# Reading side-chain replacements in a nanobody against a Pedobacter lipocalin-like protein

The target, a lipocalin-like domain-containing protein from Pedobacter: MKFLSMILVICLYFSNTKAQEVNYQSIKGSWEYKSPKGKTKLTYKFDVDNKFTSLTEHKEKELQAEGMYEFDKKDDLDRLKLTLTDKANSNQSQILYHFIKFAGADTLKIQSVNDKQTKWLPERRRNTMIFVRKKEKPKE

The starting binder, a 116-residue nanobody (VHH): QLQLVESGGGLVQAGGSLRLSCTASGSTLIMGWFRQGPGKEREFVAYIYVNVFYTYYADSVKGRFTISRDNAKNTLYLQMNSLKSEDTAVYYCAAVSIEGDGEPVWGKGTRVTVSS

Predicted complex (target, then binder):
Amino acid sequence: MKFLSMILVICLYFSNTKAQEVNYQSIKGSWEYKSPKGKTKLTYKFDVDNKFTSLTEHKEKELQAEGMYEFDKKDDLDRLKLTLTDKANSNQSQILYHFIKFAGADTLKIQSVNDKQTKWLPERRRNTMIFVRKKEKPKE
Amino acid sequence: QLQLVESGGGLVQAGGSLRLSCTASGSTLIMGWFRQGPGKEREFVAYIYVNVFYTYYADSVKGRFTISRDNAKNTLYLQMNSLKSEDTAVYYCAAVSIEGDGEPVWGKGTRVTVSS
């Protein structure tokens, strides 16, 4: 009886090894990164119609950016492309590239990369942001 | 660790132009330029937030200097126009990494000499 129970538990642990796919549905929502000492907080929002917003809180500054997000593949790696629009200077935009992957259903790893990179850098705290999904609040 | 490599310094006549470059080896939140003239303390020149359109300039360089970034190359630029003898200094790149939590990293500097 005890051996059968141990075998069942082991079989359950082998069943869910597939990484979650990065796409417009899985990424949608708000995601928060807090720096190790808590001096910086980033909030990324991936919204309908490919709309992206970010809020950067650093020391006493609070800065917003807006734009669009897209996904592509670079040598089988998921790449997030952000096209940010300068609100103050109408036609200016900048493109930011990132490697992105899930580390759990509610956890993303993101590295800023250049457009020619084909590999993740070794994952270290200073080059890898870990974002946690924010729970939706009831509307009021 | 985050490393910064500056280039583009040199000798230039007053009224001339020069462009400085700084390439970062990793992710940054803020990048900027500081300078130290002969016998002076290091002073702020300009900075940029990497993930937003936000730049800030010292009053002494507004309208003459432009800070910008090539995000694809992870490279910061400082375009210096209408140079004055007072702009003679060693120019330092500085950056704050996202994970560094406000601890700046400095480049070794590049010398700019403005002659009359």

The site spans target strands and loops. On the strands, binder Leu29, Tyr49, Val52 and Tyr54 cover a patch that includes target His58, Lys61 and Leu63, while binder Phe53 and Asn71 lie by target Gln94. Binder Asp101 meets the target loop from Ser35 to Lys39, and binder Ile98 touches target Met129. Numbering is sequential along each chain, without an antibody scheme.

All structures and binding effects here are computed estimates, and none has been tested by experiment. Each step ranks a variant against the parent sequence, the best design up to that point.

## p.Ile30His and p.Phe53Asn

Does predicted binding survive p.Ile30His with p.Phe53Asn intact? No, it weakens. In the parent, Ile30 only grazes target His58, whereas Phe53 rests against target Leu84, Asp86, Gln92 and Gln94. The variant cannot be placed reliably on the target. Losing the aromatic ring is a plausible cause, but this step cannot separate the two replacements.

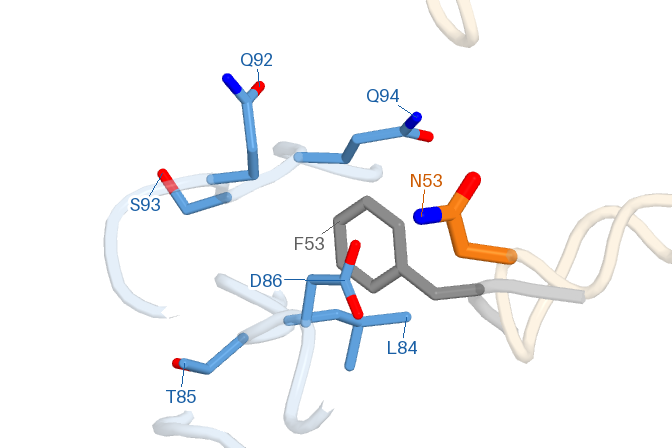
Binder p.Phe53Asn, laid onto the parent's pose near target Leu84, Asp86 and Gln94, with the old side chain gray, the new one orange and target residues blue. These views use one predicted model apiece and draw its polar contacts as dashes; some don't hold up in repeat predictions, and the text doesn't count them.

## p.Asp101Tyr

Is the p.Asp101Tyr variant predicted to be the better binder? No, it is predicted to be worse. Binder Asp101 hydrogen-bonds to target Ser35 and the backbone of Lys37, Gly38 and Lys39. A compact carboxylate suits a loop offering backbone amides and nearby positive charge. Tyrosine probably cannot reproduce that arrangement, though its own position remains uncertain.

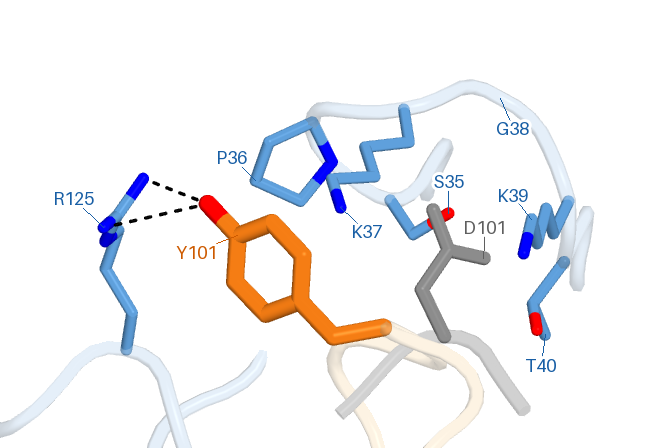
Binder p.Asp101Tyr beside target Ser35 through Thr40.

## p.Tyr49Glu

Is p.Tyr49Glu an upgrade over the parent sequence? No, it is a predicted downgrade. Binder Tyr49 lies against target His58, Lys61 and Leu63. Glutamate might seem a good partner for the lysine, but no dependable binding geometry emerges. The ring's broad surface may matter more here than an opposite charge.

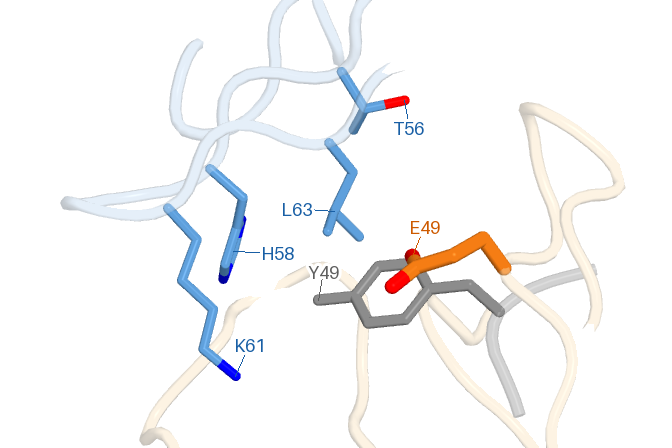
Binder p.Tyr49Glu with target Thr56, His58, Lys61 and Leu63.

## p.Asp101Trp

Does the p.Asp101Trp variant lose affinity? Yes, a loss is predicted. The model gives no trustworthy placement for it. Like tyrosine, tryptophan is bulky and uncharged, so it likely forfeits the hydrogen bonds between aspartate and the target's Ser35 loop.

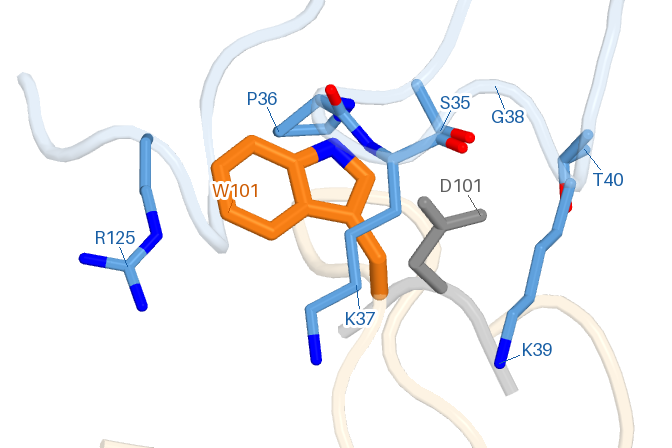
Binder p.Asp101Trp, laid onto the parent's pose beside target Ser35 through Thr40.

## p.Phe53Pro

In which direction does p.Phe53Pro move binding? Downward: predicted binding deteriorates. The variant's contacts are uncertain, but proline removes the ring that covers target Leu84 and Gln94 and also restricts the binder's backbone. Either effect could account for the decline.

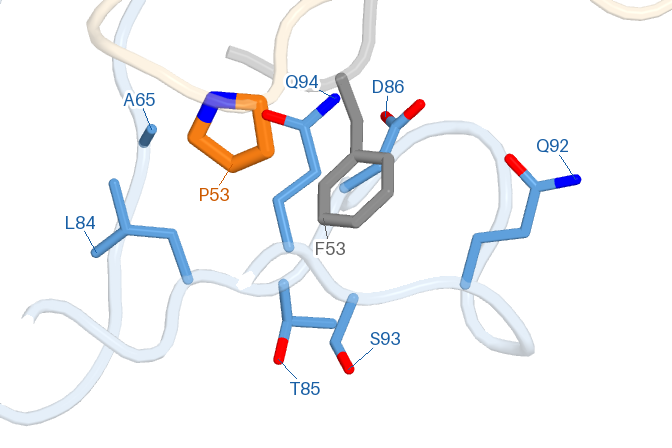
Binder p.Phe53Pro near target Ala65, Leu84 and Gln94.

## p.Leu29Tyr

Does binding get worse or better with p.Leu29Tyr? Worse, according to the prediction. Binder Leu29 nestles against target Thr40 and His58, while the tyrosine variant has no convincing fit. A longer, rigid side chain may suit this spot less well than branched leucine.

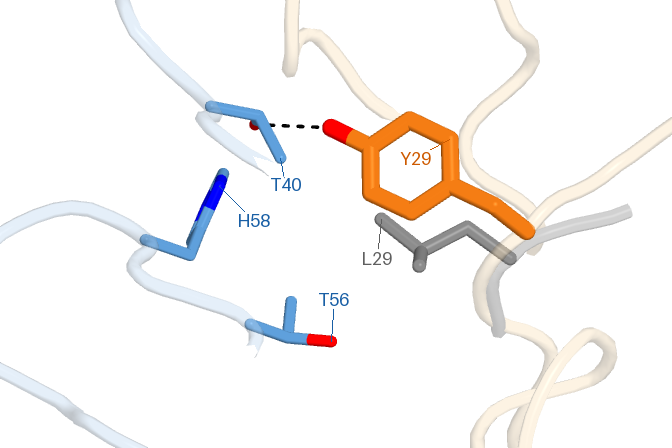
Binder p.Leu29Tyr with target Thr40, Thr56 and His58.

## p.Phe53Arg

Does modeled binding come through p.Phe53Arg intact? No, it weakens. Arginine could in principle pair with target Asp86, but no reliable complex supports that idea. Together with the asparagine and proline variants, this suggests that the surface around target Leu84 prefers phenylalanine's nonpolar ring.

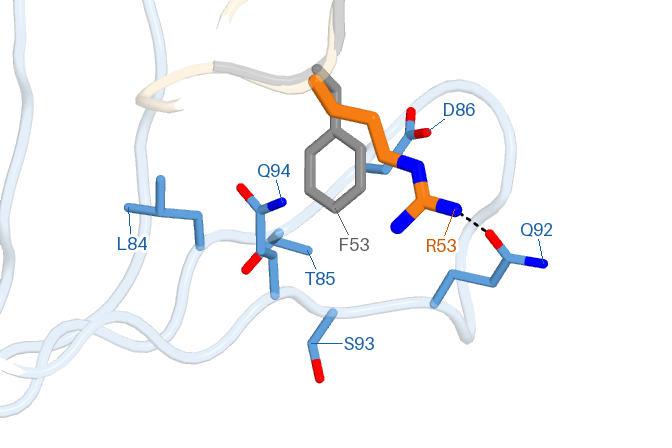
Binder p.Phe53Arg near target Leu84, Asp86, Gln92 and Gln94.

## p.Asn51Met

Is p.Asn51Met predicted to make the better binder? No, a worse one. Binder Asn51 sits at the edge of contact with target Tyr44, Ser54, Leu84 and Leu96. These largely nonpolar neighbors might seem to invite methionine, yet the variant cannot be positioned with confidence. Such faint contacts do not explain the loss.

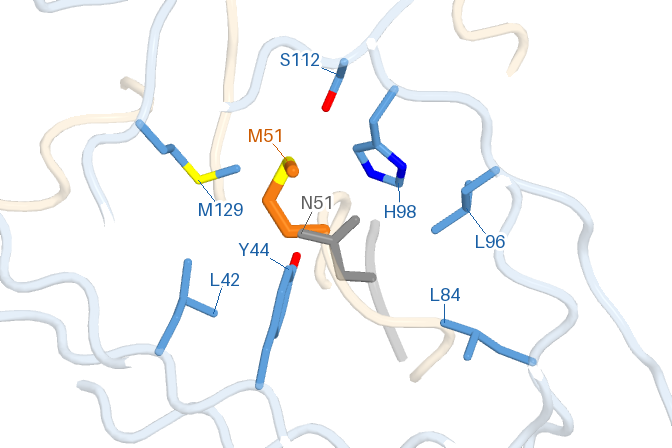
Binder p.Asn51Met among target Leu42, Tyr44, Leu84 and Leu96.

## p.Leu29His

Is p.Leu29His an upgrade for binding? No, it is a computed downgrade. Leucine's contacts with target Thr40 and His58 give way to an uncertain arrangement. Both histidine and tyrosine fall short here, which suggests a preference for an aliphatic side chain over a ring bearing polar atoms. The starting design remains the parent sequence.

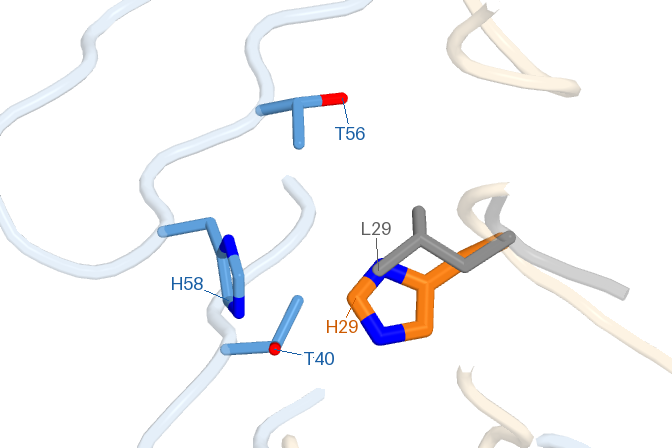
Binder p.Leu29His with target Thr40, Thr56 and His58.

## p.Tyr49Phe and p.Glu99Thr

Does the variant with p.Tyr49Phe and p.Glu99Thr lose affinity? No, it makes a large predicted gain, and both replacements carry forward. Binder Phe49 drops the hydroxyl but keeps the ring against target His58, Lys61 and Leu63.

Binder Glu99 only skims target Tyr33, Pro36, Arg125 and Arg126, whereas Thr99 settles against Arg126 and hydrogen-bonds to its backbone. The shorter side chain may fit this loop more closely, but neither replacement is tested alone, so the gain belongs to the pair.

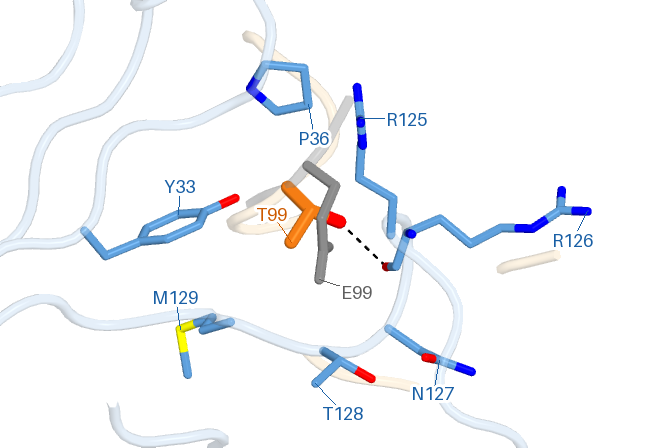
Binder p.Glu99Thr near target Tyr33, Pro36, Arg125 and Arg126.

## p.Ile48Thr

Which way does binding move with p.Ile48Thr? Upward: predicted binding improves, and Thr48 joins the parent sequence. Neither isoleucine nor threonine makes lasting contact with the target, and binder Asn71 even loses its hydrogen bond to target Gln94. The contacts leave the gain unexplained, although an indirect effect on neighboring binder Phe49 is conceivable.

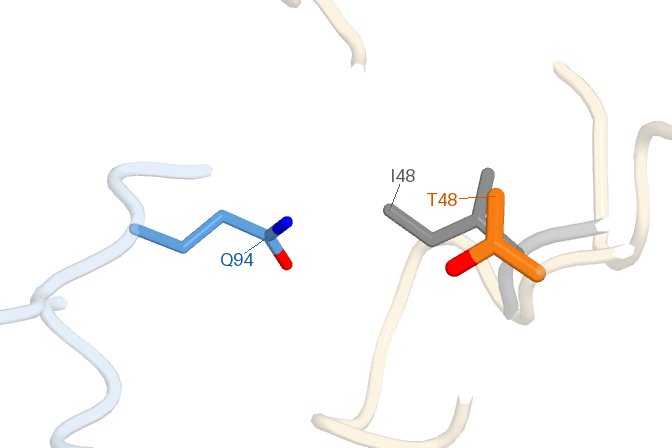
Binder p.Ile48Thr with target Gln94.

## p.Tyr54Gln

Is binding worse or better with p.Tyr54Gln? Far worse, by prediction. Binder Tyr54 lies along target Lys61 and Leu63 and hydrogen-bonds to the lysine. Glutamine keeps only the Leu63 contact. Elsewhere, a hydrogen bond that the current parent makes from Asn51 to target Thr56 disappears. Binder Ala72 gains contact and a backbone hydrogen bond with target Asp115, apparently too little to compensate.

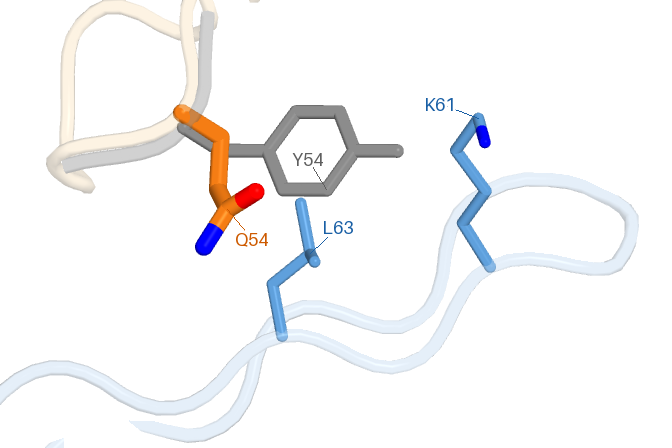
Binder p.Tyr54Gln with target Lys61 and Leu63.

## p.Asn51Leu

Does predicted binding survive p.Asn51Leu intact? No, it weakens greatly. Leucine trades the hydrogen bond to target Thr56 for nonpolar contact with target Leu42. The decline comes even though binder Phe53 regains contact with target Gln92 and binder Asn71 bonds again to target Gln94. Since methionine also fares worse, position 51 seems to favor a small polar side chain.

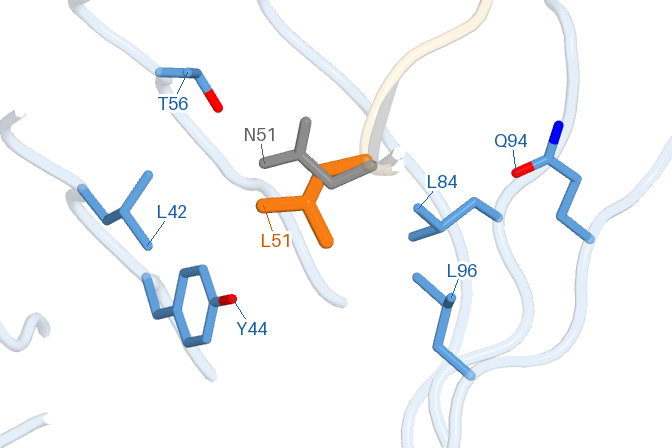
Binder p.Asn51Leu near target Leu42, Tyr44 and Thr56.

## p.Ser97Asp

Is the p.Ser97Asp variant predicted to be the better binder? Yes, and it becomes the parent sequence. Binder Ser97 has no consistent target partner, while aspartate reaches target Arg126 and forms a salt bridge, a likely source of the gain.

Its neighbors adjust too. Binder Ile98 now touches target Arg126, and binder Thr99 leaves that arginine to meet target Pro36 and hydrogen-bond through its own backbone to target Ser35. Binder Asp101 loses some close contact with that serine.

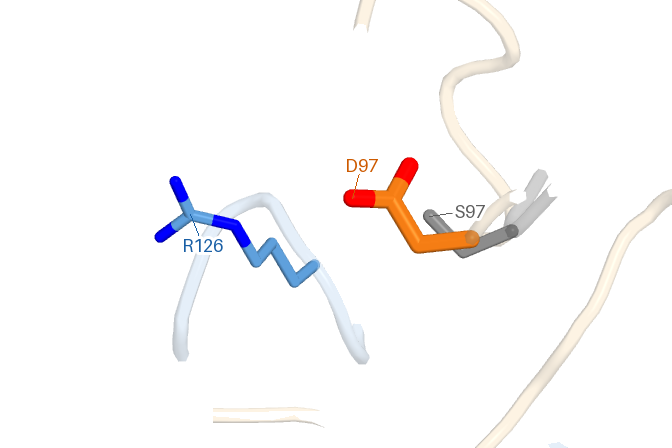
Binder p.Ser97Asp with target Arg126.

## p.Tyr54Trp and p.Ile98Asp

Are p.Tyr54Trp and p.Ile98Asp together an upgrade? No, they are a large predicted downgrade. Binder Trp54 retains target Leu63 but loses Lys61, hydrogen bond included. Binder Ile98 rests against target Arg126, Asn127 and Thr128, whereas Asp98 merely brushes Arg125.

Binder Leu29, Phe49 and Thr99 also lose their respective links to target His58, Lys61 and Ser35. Both parts of the interface appear disturbed, and neither replacement can take the blame alone.

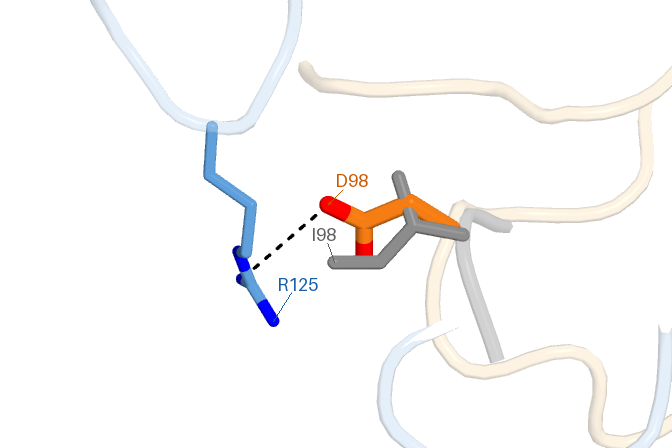
Binder p.Ile98Asp near target Arg125, with the parent laid onto the new pose.

## p.Gly100Gln

Does the p.Gly100Gln variant lose affinity? Yes, predicted affinity falls sharply. Binder Gly100 lightly touches target Lys39, Thr40 and His58, and glutamine finds no stable partner.

Binder Asp97 and Ile98 lose their close fit against target Arg126, and Ile98 picks up target Leu42. Binder Thr99 returns to the arginine, giving up its bond to target Ser35. Glycine's small size or backbone freedom probably permits the parent's loop shape.

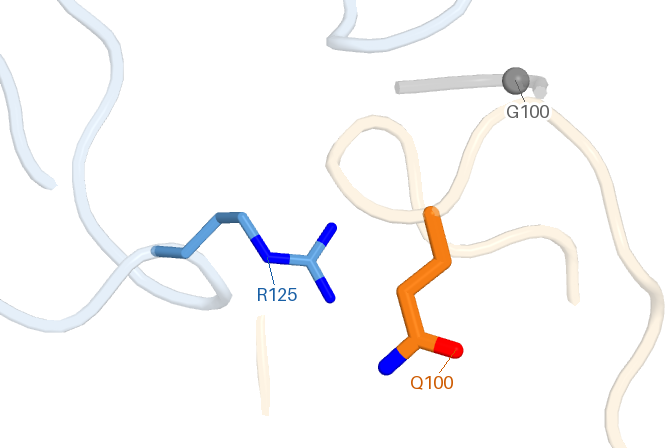
Binder p.Gly100Gln near target Arg125, with the parent laid onto the new pose.

## The design with p.Ile48Thr, p.Tyr49Phe, p.Ser97Asp and p.Glu99Thr

The best design in the series carries these four replacements. It ranks far above the start, and its interface is predicted with confidence.

Its sequence: QLQLVESGGGLVQAGGSLRLSCTASGSTLIMGWFRQGPGKEREFVAYTFVNVFYTYYADSVKGRFTISRDNAKNTLYLQMNSLKSEDTAVYYCAAVDITGDGEPVWGKGTRVTVSS

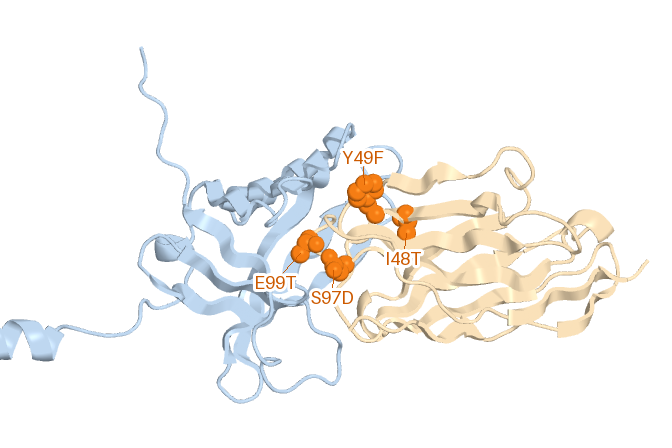
The whole final complex, with the target pale blue, the binder pale orange and side chains that differ from the start as orange spheres.

## What does this target want from a binder?

On the strands, the predictions favor aromatic binder residues: Phe49 against target Thr56, His58, Lys61 and Leu63, Phe53 around target Leu84 and Gln94, and Tyr54 hydrogen-bonded to target Lys61. They also favor aliphatic leucine at binder position 29 and small, polar asparagine at 51. Binder Val52 and Asn71 add contacts but are never varied, and Thr48 helps for reasons the contacts do not show.

At the loops, the predictions favor short acidic side chains with specific partners: binder Asp97 for target Arg126, and binder Asp101 for the target's Ser35 loop. Between them, binder Ile98 supplies nonpolar surface, Thr99 makes backbone hydrogen bonds to target Ser35 and Thr40, and Gly100 probably allows the turn. Thr99 and Phe49 are supported only as a pair.

The predictions argue against removing the rings at binder positions 49, 53 or 54, placing polar rings at 29, making 51 larger and hydrophobic, putting glutamine at 100, exchanging Asp101 for an aromatic residue, or combining Trp54 with Asp98.